A nanobody on the helices of a TetR-family regulator: a study of one interface

The target is a transcriptional regulator of the TetR family from Megasphaera, a family of proteins that typically bind DNA as dimers. The sequence used may be one domain of it. The binder is a nanobody, a single antibody domain that reaches its target mainly through three loops, CDR1, CDR2 and CDR3. Every structure here is a computer model, and every binding effect was predicted by scoring modelled interfaces, not measured. Residues are numbered sequentially along each chain shown, not by an antibody scheme.

Target sequence: MTKGEETKEKIIRQAAGLFWAKGYTATGVQDVLTAAGVTKGSFYFYFKSKKDVGFAAADFYETQVLGMMEGFAAREGTWESFIRSVVSVMIEEAEAGHFYGCPFSVLGMEIAFTEPDLAKAFLQGLEKIRALFQKVLLRSGIAEGQAESASRFLMTAYEGYLLQYRLSKDIQWLRSMRDDLAGMKLSASRP

Starting nanobody: QVQLVESGGGLVQVGGSLRLSCVVSGSDFINVGTGWYRQAPGKRREMVADISFLWSIKYAGSVKGRFTISRDNAKKTSYLQMNNVKPEDTGVYYCRLFSSDGYWGQGTQVTVSS

Modelled complex:
Amino acid sequence: MTKGEETKEKIIRQAAGLFWAKGYTATGVQDVLTAAGVTKGSFYFYFKSKKDVGFAAADFYETQVLGMMEGFAAREGTWESFIRSVVSVMIEEAEAGHFYGCPFSVLGMEIAFTEPDLAKAFLQGLEKIRALFQKVLLRSGIAEGQAESASRFLMTAYEGYLLQYRLSKDIQWLRSMRDDLAGMKLSASRP
Amino acid sequence: QVQLVESGGGLVQVGGSLRLSCVVSGSDFINVGTGWYRQAPGKRREMVADISFLWSIKYAGSVKGRFTISRDNAKKTSYLQMNNVKPEDTGVYYCRLFSSDGYWGQGTQVTVSS
């Protein structure tokens, strides 16, 4: 990795963390300069605007979150074991004081009507998570004709728990999330 | 199975610098946050710096501006760069994974001399 790429990645990581913790709108370029330890000139060499950094942050979270989930999907044989592993990472991050909810929905929701093109990048991250849920459900034996709707329901519940955690900061929402999503009955038909 | 090995400790003069390393094996490092803790003689083990899997970073107030935590996912290594060290930085430094199982290294001694 070149020295220039290290600097660019440092800017992205610091900006992404600030956006996630305190909000996109509340984070100025100066905050990013300070956090990354870079000059204004160095920042503008890589990024034309805060919005350009916003797109890079969306890509960063997509890469990190999907990379984690795909790793568990490759190792876990069932939906239950997969989702327990995923949520256990969140619980551990929250216990360390490093978890602020879902970065995609948190940021996408804030800017949905003011920066719709950037919000779409965060929405694409959510869709990729849903698609991965669908893939894991299929391998776990959910019927092909029902896996998409099951994945949409689970994605909705997933986001609902993370919203409650972000608002309350009560880690019991994450513990309930792990048990409830893992134990959810997703039968193909109802009596 | 999971093993954390700290290195880089030793004797350093007041105002000097030292870099600690923690190599992790037997874990899914890229999905786990890491932290550095320290313990001075007769005191409780205290947090120094944490870095999450998503690169959220926190520092204890006493080291903010002087210490820098980082990670290298390819090498499965966590780093603590200690600059402008003070006598109160003396202690055993422990690497930790963010994990329900609570994995810790054996520690590395840092001694700041005047």

In the starting model the nanobody lay across a mostly helical surface of the target. CDR2 supplied most of the contact. Its L54 sat among target W20, Y61 and Q64, while W55 covered R13 and F60, and F53 rested on Q64, M68, V89 and E93. Further along the loop, D50, S52, S56 and K58 gathered around target H98, a loop residue. In CDR1, D28 formed a salt bridge with R75 and N31 lay on M68. In CDR3, F98 met A96 and H98, and the backbone of S100 hydrogen-bonded to E92. This design was the first reference.

The first design carried the mutations D28N in CDR1, L54F in CDR2 and S99E in CDR3, and it ranked better than the start, so it became the reference. F54 kept the contacts of the leucine and added F60 and V65, as might be expected of a larger, aromatic side chain among apolar and aromatic neighbors. N28 gave up the salt bridge with R75 and lay on G71 and F72 instead, while E99 made a new salt bridge with R75 and touched F72. The acidic partner for R75 had in effect moved from CDR1 to CDR3. The three mutations came together, so their shares cannot be separated.

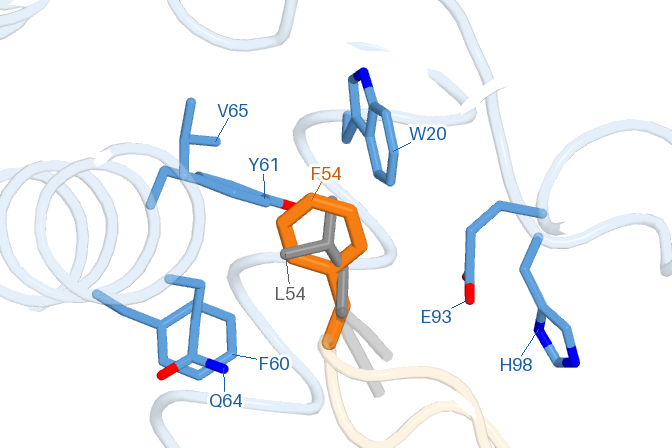
L54F, with the old side chain in gray, the new one in orange and target residues W20, F60, Y61, Q64, V65, E93 and H98 in blue. Here and below, any dashes link polar atoms that lie close in one sampled model; the text counts only contacts that most of the models share.

Next came D50E, S52N and K58E, all in CDR2 beside H98. Computed binding went down, and the reference stayed. E50 kept the hydrogen bond to H98 and N52 kept its packing there. E58 exchanged the lysine's packing on G97 and H98 for a hydrogen bond to H98, while S56 lost its own. One possible reason is the reversed charge at position 58, which put another acid near target E92 and E93, but the trial does not isolate it.

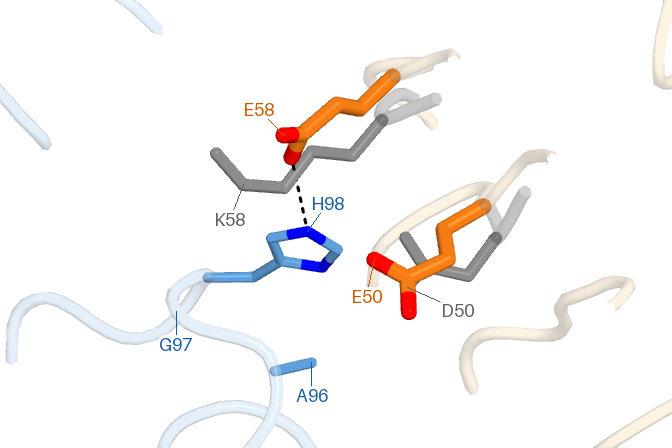
K58E and D50E beside target residues A96, G97 and H98.

Another design paired N28R in CDR1 with G102D in CDR3, and it was predicted to impair binding severely; it was not carried forward. N28 had rested on G71 and F72, whereas R28 held no steady contact. N31 also lost its place on G67 and M68. New hydrogen bonds from S52 and the F53 backbone to E93 did not make up the difference. An arginine at position 28 would bring positive charge toward target R75, a plausible source of strain, although G102D may have contributed.

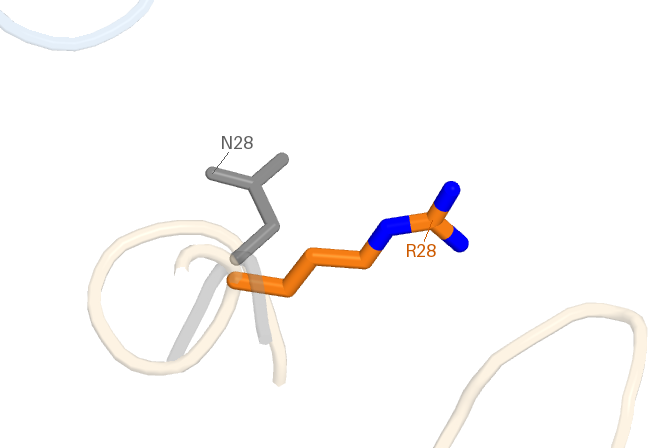
N28R, with the old binder laid onto the new pose; no target residue is close enough to be drawn.

F54R and W55I in CDR2 were then tried with G102R in CDR3. The result ranked far worse, leaving the reference unchanged. Of the five target residues around F54, R54 kept only W20, and I55 made just slight contact with R13 where the tryptophan had covered R13 and F60. The salt bridge between binder D101 and target R178 disappeared too. A charged side chain is probably a poor substitute for an aromatic one in this largely apolar site, though three mutations share the loss.

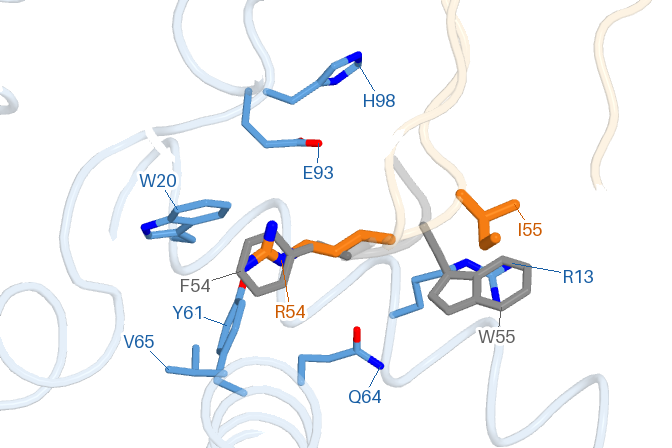
F54R and W55I near target residues R13, W20, Y61, Q64, V65, E93 and H98.

The mutation I30D, in CDR1, was made alone. It was predicted to improve binding, and it joined the reference. Neither the isoleucine nor the aspartate held a steady contact with the target, so the contacts do not explain the gain. A polar residue may simply suit an exposed position better than a greasy one.

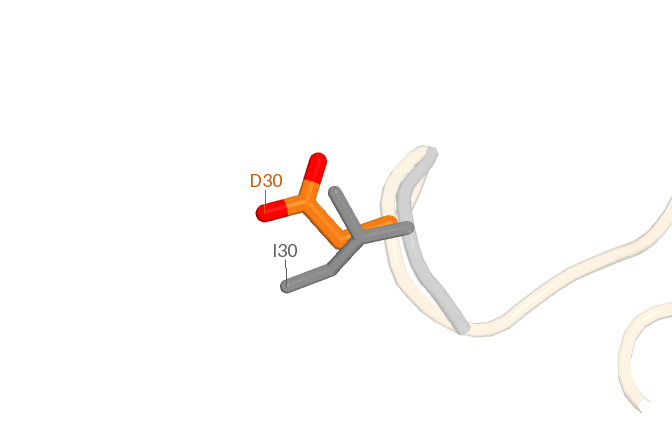
I30D in CDR1; no target residue is close enough to be drawn.

S27R in CDR1 was combined with F54K and S56P in CDR2, and affinity was expected to fall sharply. The reference was kept. In it, the S27 backbone hydrogen-bonded to R75, F54 filled its site between W20 and V65, and S56 hydrogen-bonded to H98. The new design gave no reliable model of the complex, so what replaced those contacts is unknown. Lysine at 54 would, like arginine, set a charge among mainly apolar neighbors.

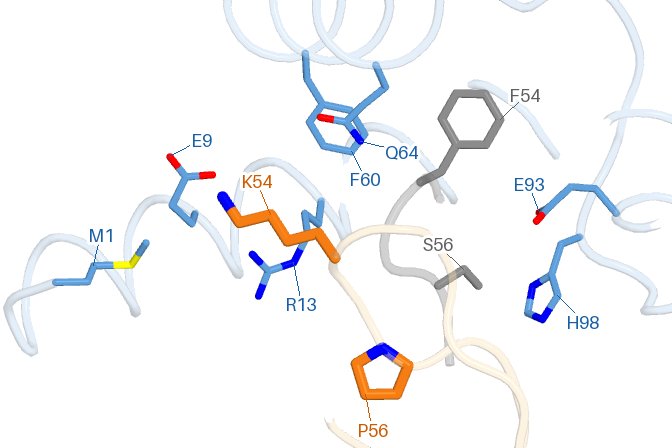
F54K and S56P, laid onto the earlier design's pose, near target residues M1, E9, R13, F60, Q64, E93 and H98.

With I57T in CDR2 and E99W in CDR3, predicted binding dropped by a large margin, and the design was set aside. T57 touched H98 as lightly as I57 had, and W99 still lay on F72, as E99 did. The visible losses were in CDR1: the S27 backbone bond to R75, the N28 hydrogen bond to the backbone of M68, and the N28 contact with G71. The much bulkier tryptophan may have disturbed that neighboring loop.

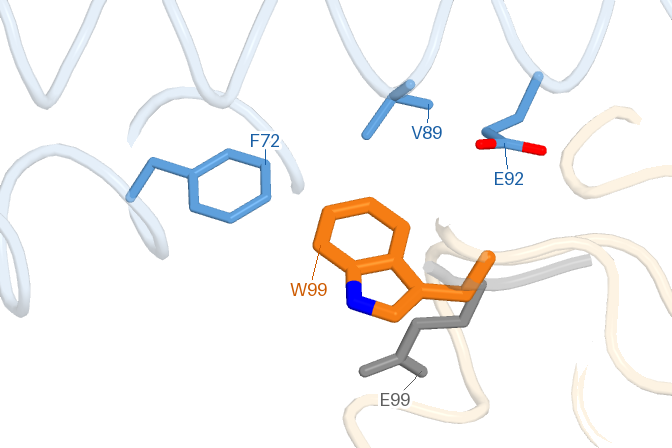
E99W, with the old binder laid onto the new pose, near target residues F72, V89 and E92.

N31D, a single mutation in CDR1, was expected to reduce affinity strongly, and N31 remained in the reference. The asparagine side chain hydrogen-bonded to the backbone of G67 and packed on G67 and M68; the aspartate kept only M68. Contacts from S27 and N28 were lost as well. The two side chains are nearly the same size, so the added negative charge is the likeliest cause.

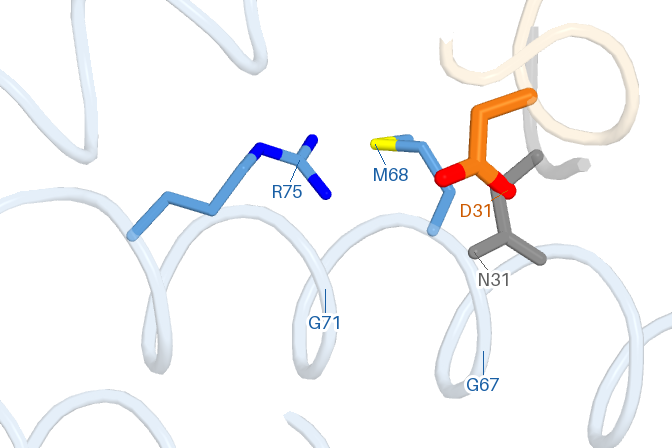
N31D near target residues G67, M68, G71 and R75.

W55Y and S56A, adjacent in CDR2, ranked far worse together than the reference, which therefore stood. W55 had covered R13 and F60, and S56 had hydrogen-bonded to H98. No trustworthy pose emerged for the pair, so their new contacts cannot be read. Alanine has no polar group with which to replace the serine's hydrogen bond, and tyrosine offers a smaller aromatic surface than tryptophan.

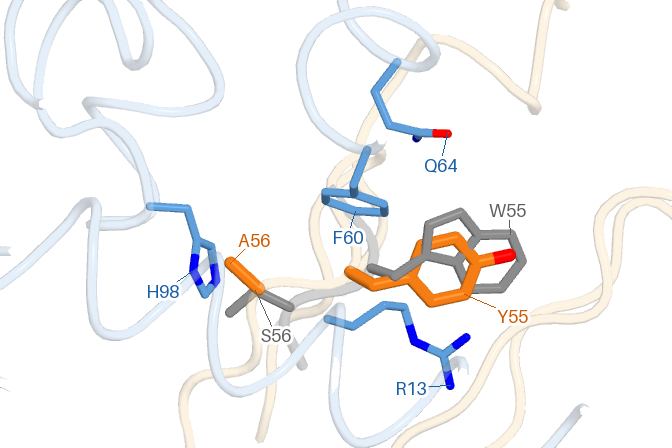
W55Y and S56A near target residues R13, F60, Q64 and H98.

D101N, alone in CDR3, was predicted to diminish binding, a plain loss rather than a severe one. The reference kept its aspartate. D101 formed a salt bridge with target R178, and N101 had no steady contact. Asparagine is almost the same shape but neutral, so the missing charge is a natural explanation. A new hydrogen bond from S52 to E93 did not compensate.

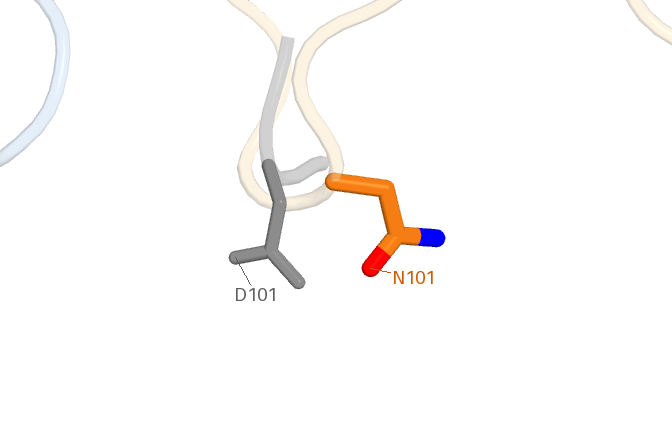
D101N, with the old binder laid onto the new pose; no target residue is close enough to be drawn.

F53H in CDR2 and S100A in CDR3 were introduced together, and computed binding went up; both entered the reference. H53 kept the backbone hydrogen bonds to Q64 and E93 and the packing on Q64, M68 and E93, giving up only V89. The G33 backbone gained a hydrogen bond to E93. A100 touched S88 and E92 as lightly as the serine had. Histidine, aromatic yet more polar than phenylalanine, may suit this mixed surroundings better, but the benefit belongs to the pair.

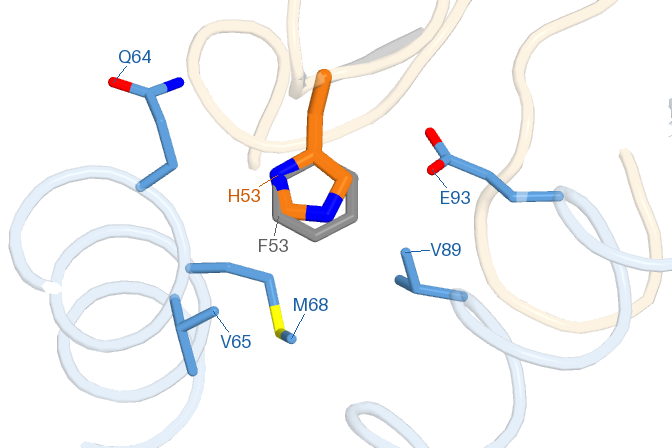
F53H near target residues Q64, V65, M68, V89 and E93.

N28L in CDR1 and G102K in CDR3 were predicted to impair binding greatly, and neither was kept. L28 still packed on G71 and F72, but it could not replace the asparagine's hydrogen bond to the backbone of M68. N31 lost its contacts with G67, and K102 found no steady partner. Loss of polarity at position 28 probably mattered, with an unknown share due to G102K.

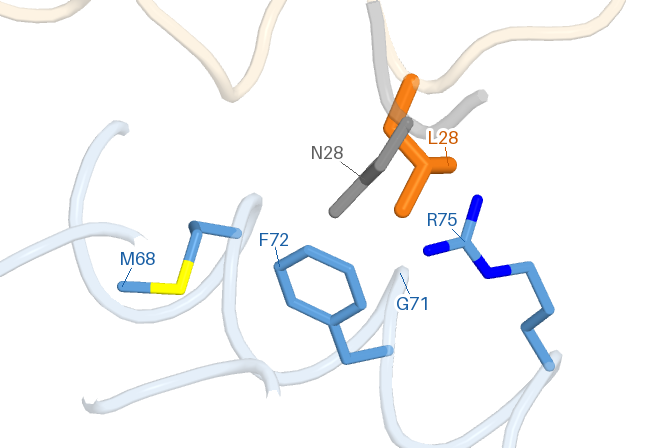
N28L near target residues M68, G71, F72 and R75.

W55K in CDR2 and R96K in CDR3 left predicted binding essentially unchanged, and the reference was retained. K55 still packed on R13 but lost F60, and the G33 backbone bond to E93 went missing. K96 preserved the salt bridge that R96 had made with E92, as its like charge would allow. Position 55 thus appeared more tolerant than its large contact surface suggested, at least in this combination.

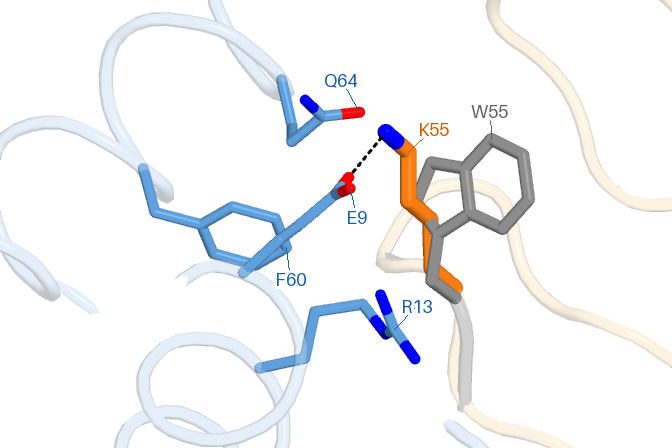
W55K near target residues E9, R13, F60 and Q64.

F54Y in CDR2 was joined by F98N and D101W in CDR3, and the design ranked far below the reference, which did not change. The mutations affected the F54 site, the packing of F98 on E92 and A96, and the salt bridge from D101 to R178. With no dependable model of the new complex, the damage cannot be assigned. Tryptophan, at least, has no charge with which to pair with R178.

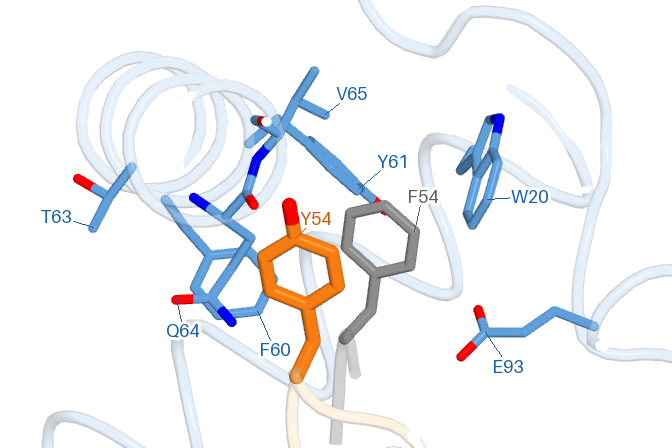
F54Y, laid onto the earlier design's pose, near target residues W20, F60, Y61, T63, Q64, V65 and E93.

N31W in CDR1, W55Q in CDR2 and D101K in CDR3 brought a steep predicted loss of affinity, so the reference held. W31 packed on more of the target, reaching T63 and Q64 as well as G67 and M68, but the asparagine's hydrogen bond to G67 was gone. Q55 kept R13 and lost F60. K101 replaced an acid with a base opposite R178, which would be expected to repel it. More contact at one position did not rescue the whole.

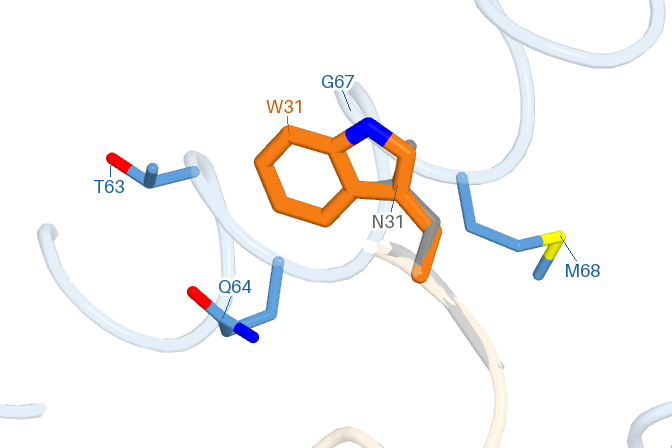
N31W near target residues T63, Q64, G67 and M68.

S27Y in CDR1, with S52E and S56T in CDR2, was predicted to weaken binding heavily and was dropped. S52 and S56 had both packed on H98, S56 with a hydrogen bond. The new complex could not be modelled with confidence, so the contacts offer no account. An acid at position 52, close to target E93, is one likely difficulty.

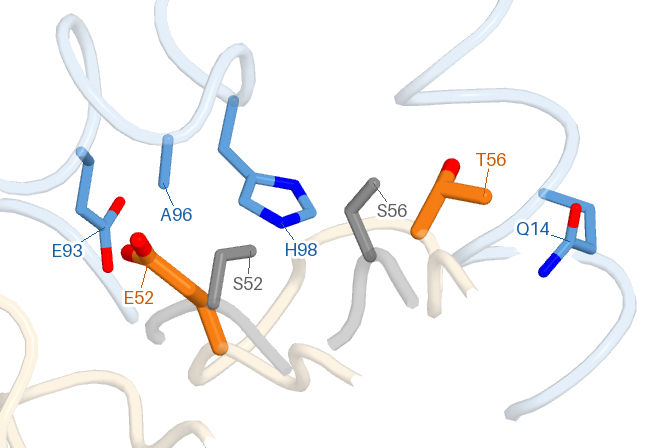
S52E and S56T, laid onto the earlier design's pose, near target residues Q14, E93, A96 and H98.

F54M in CDR2, with D101V and G102E in CDR3, ranked much worse, and the reference was again left as it was. M54 kept W20, Y61, Q64 and V65 but lost F60. V101 could not form the salt bridge with R178, and E102 brought a negative charge near E92. The lost charge pair is a reasonable part of the explanation, though not a proven one.

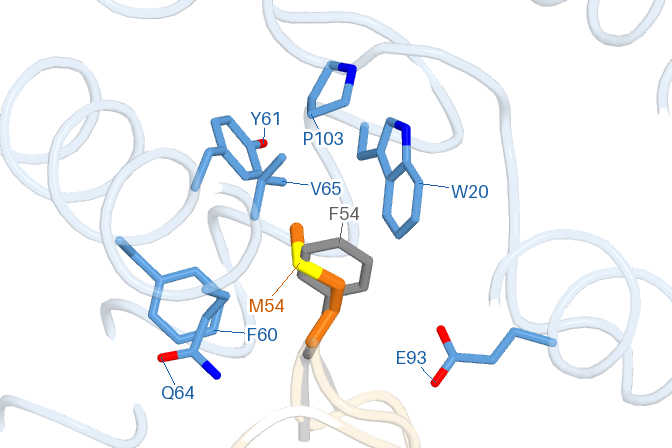
F54M near target residues W20, F60, Y61, Q64, V65, E93 and P103.

H53Y and F54Y in CDR2, with E99G in CDR3, were expected to reduce affinity substantially, and none was adopted. Y53 regained V89 but lost the backbone hydrogen bonds to Q64 and E93. Y54 kept only W20 and Y61, and G99 lost the contact with F72. The tyrosine's added hydroxyl may fit poorly in the site that F54 filled, but the three changes cannot be separated.

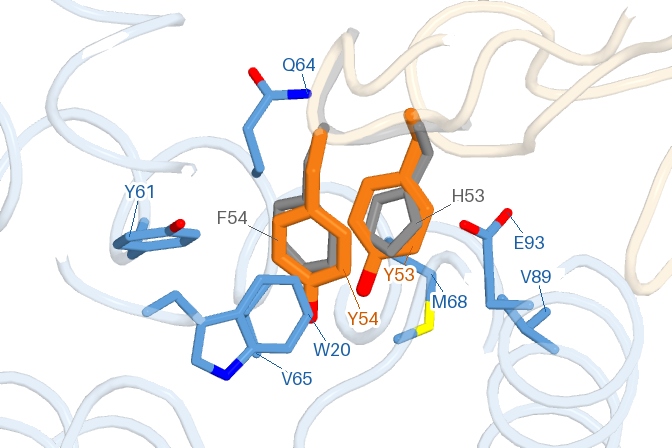
F54Y and H53Y near target residues W20, Y61, Q64, V65, M68, V89 and E93.

The best design therefore carried D28N, I30D, F53H, L54F, S99E and S100A, and it was predicted to bind far better than the starting nanobody.

Final nanobody: QVQLVESGGGLVQVGGSLRLSCVVSGSNFDNVGTGWYRQAPGKRREMVADISHFWSIKYAGSVKGRFTISRDNAKKTSYLQMNNVKPEDTGVYYCRLFEADGYWGQGTQVTVSS

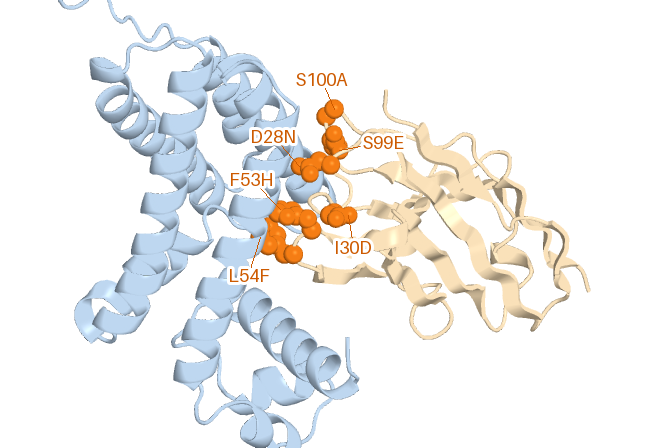
The whole final complex, with the target in pale blue, the binder in pale orange and the side chains that differ from the start as orange spheres.

What this target wants, as far as the predictions show, is an aromatic CDR2 flanked by precise polar contacts. Position 54 carries the center: phenylalanine among W20, F60, Y61, Q64 and V65 was favored, while arginine, lysine, methionine and tyrosine appeared only in designs that fared far worse, always with other mutations. Histidine at 53 is a reasonable choice beside Q64, M68 and E93. Tryptophan at 55 covers R13 and F60, but lysine was tolerated in one pairing.

In CDR1, the clearest advice is to keep N31, since aspartate alone was costly. Asparagine at 28 is also favored, for both its packing and its hydrogen bond to the backbone of M68. Aspartate at 30 helped on its own, for reasons the contacts do not show.

In CDR3, the predictions favor an acid at 101 to pair with R178, since even the neutral asparagine was worse. A basic residue at 96 suits E92. Glutamate at 99 belongs to the best design, though its separate value is untested. Around H98, it seems prudent to keep D50, S52, S56 and K58, whose replacements all came in losing groups. The same caution applies to G102, where acids and bases alike accompanied losses. Above all, the predictions advise against charges in the F54 site and against giving up the small polar and charged contacts around it merely to gain bulk.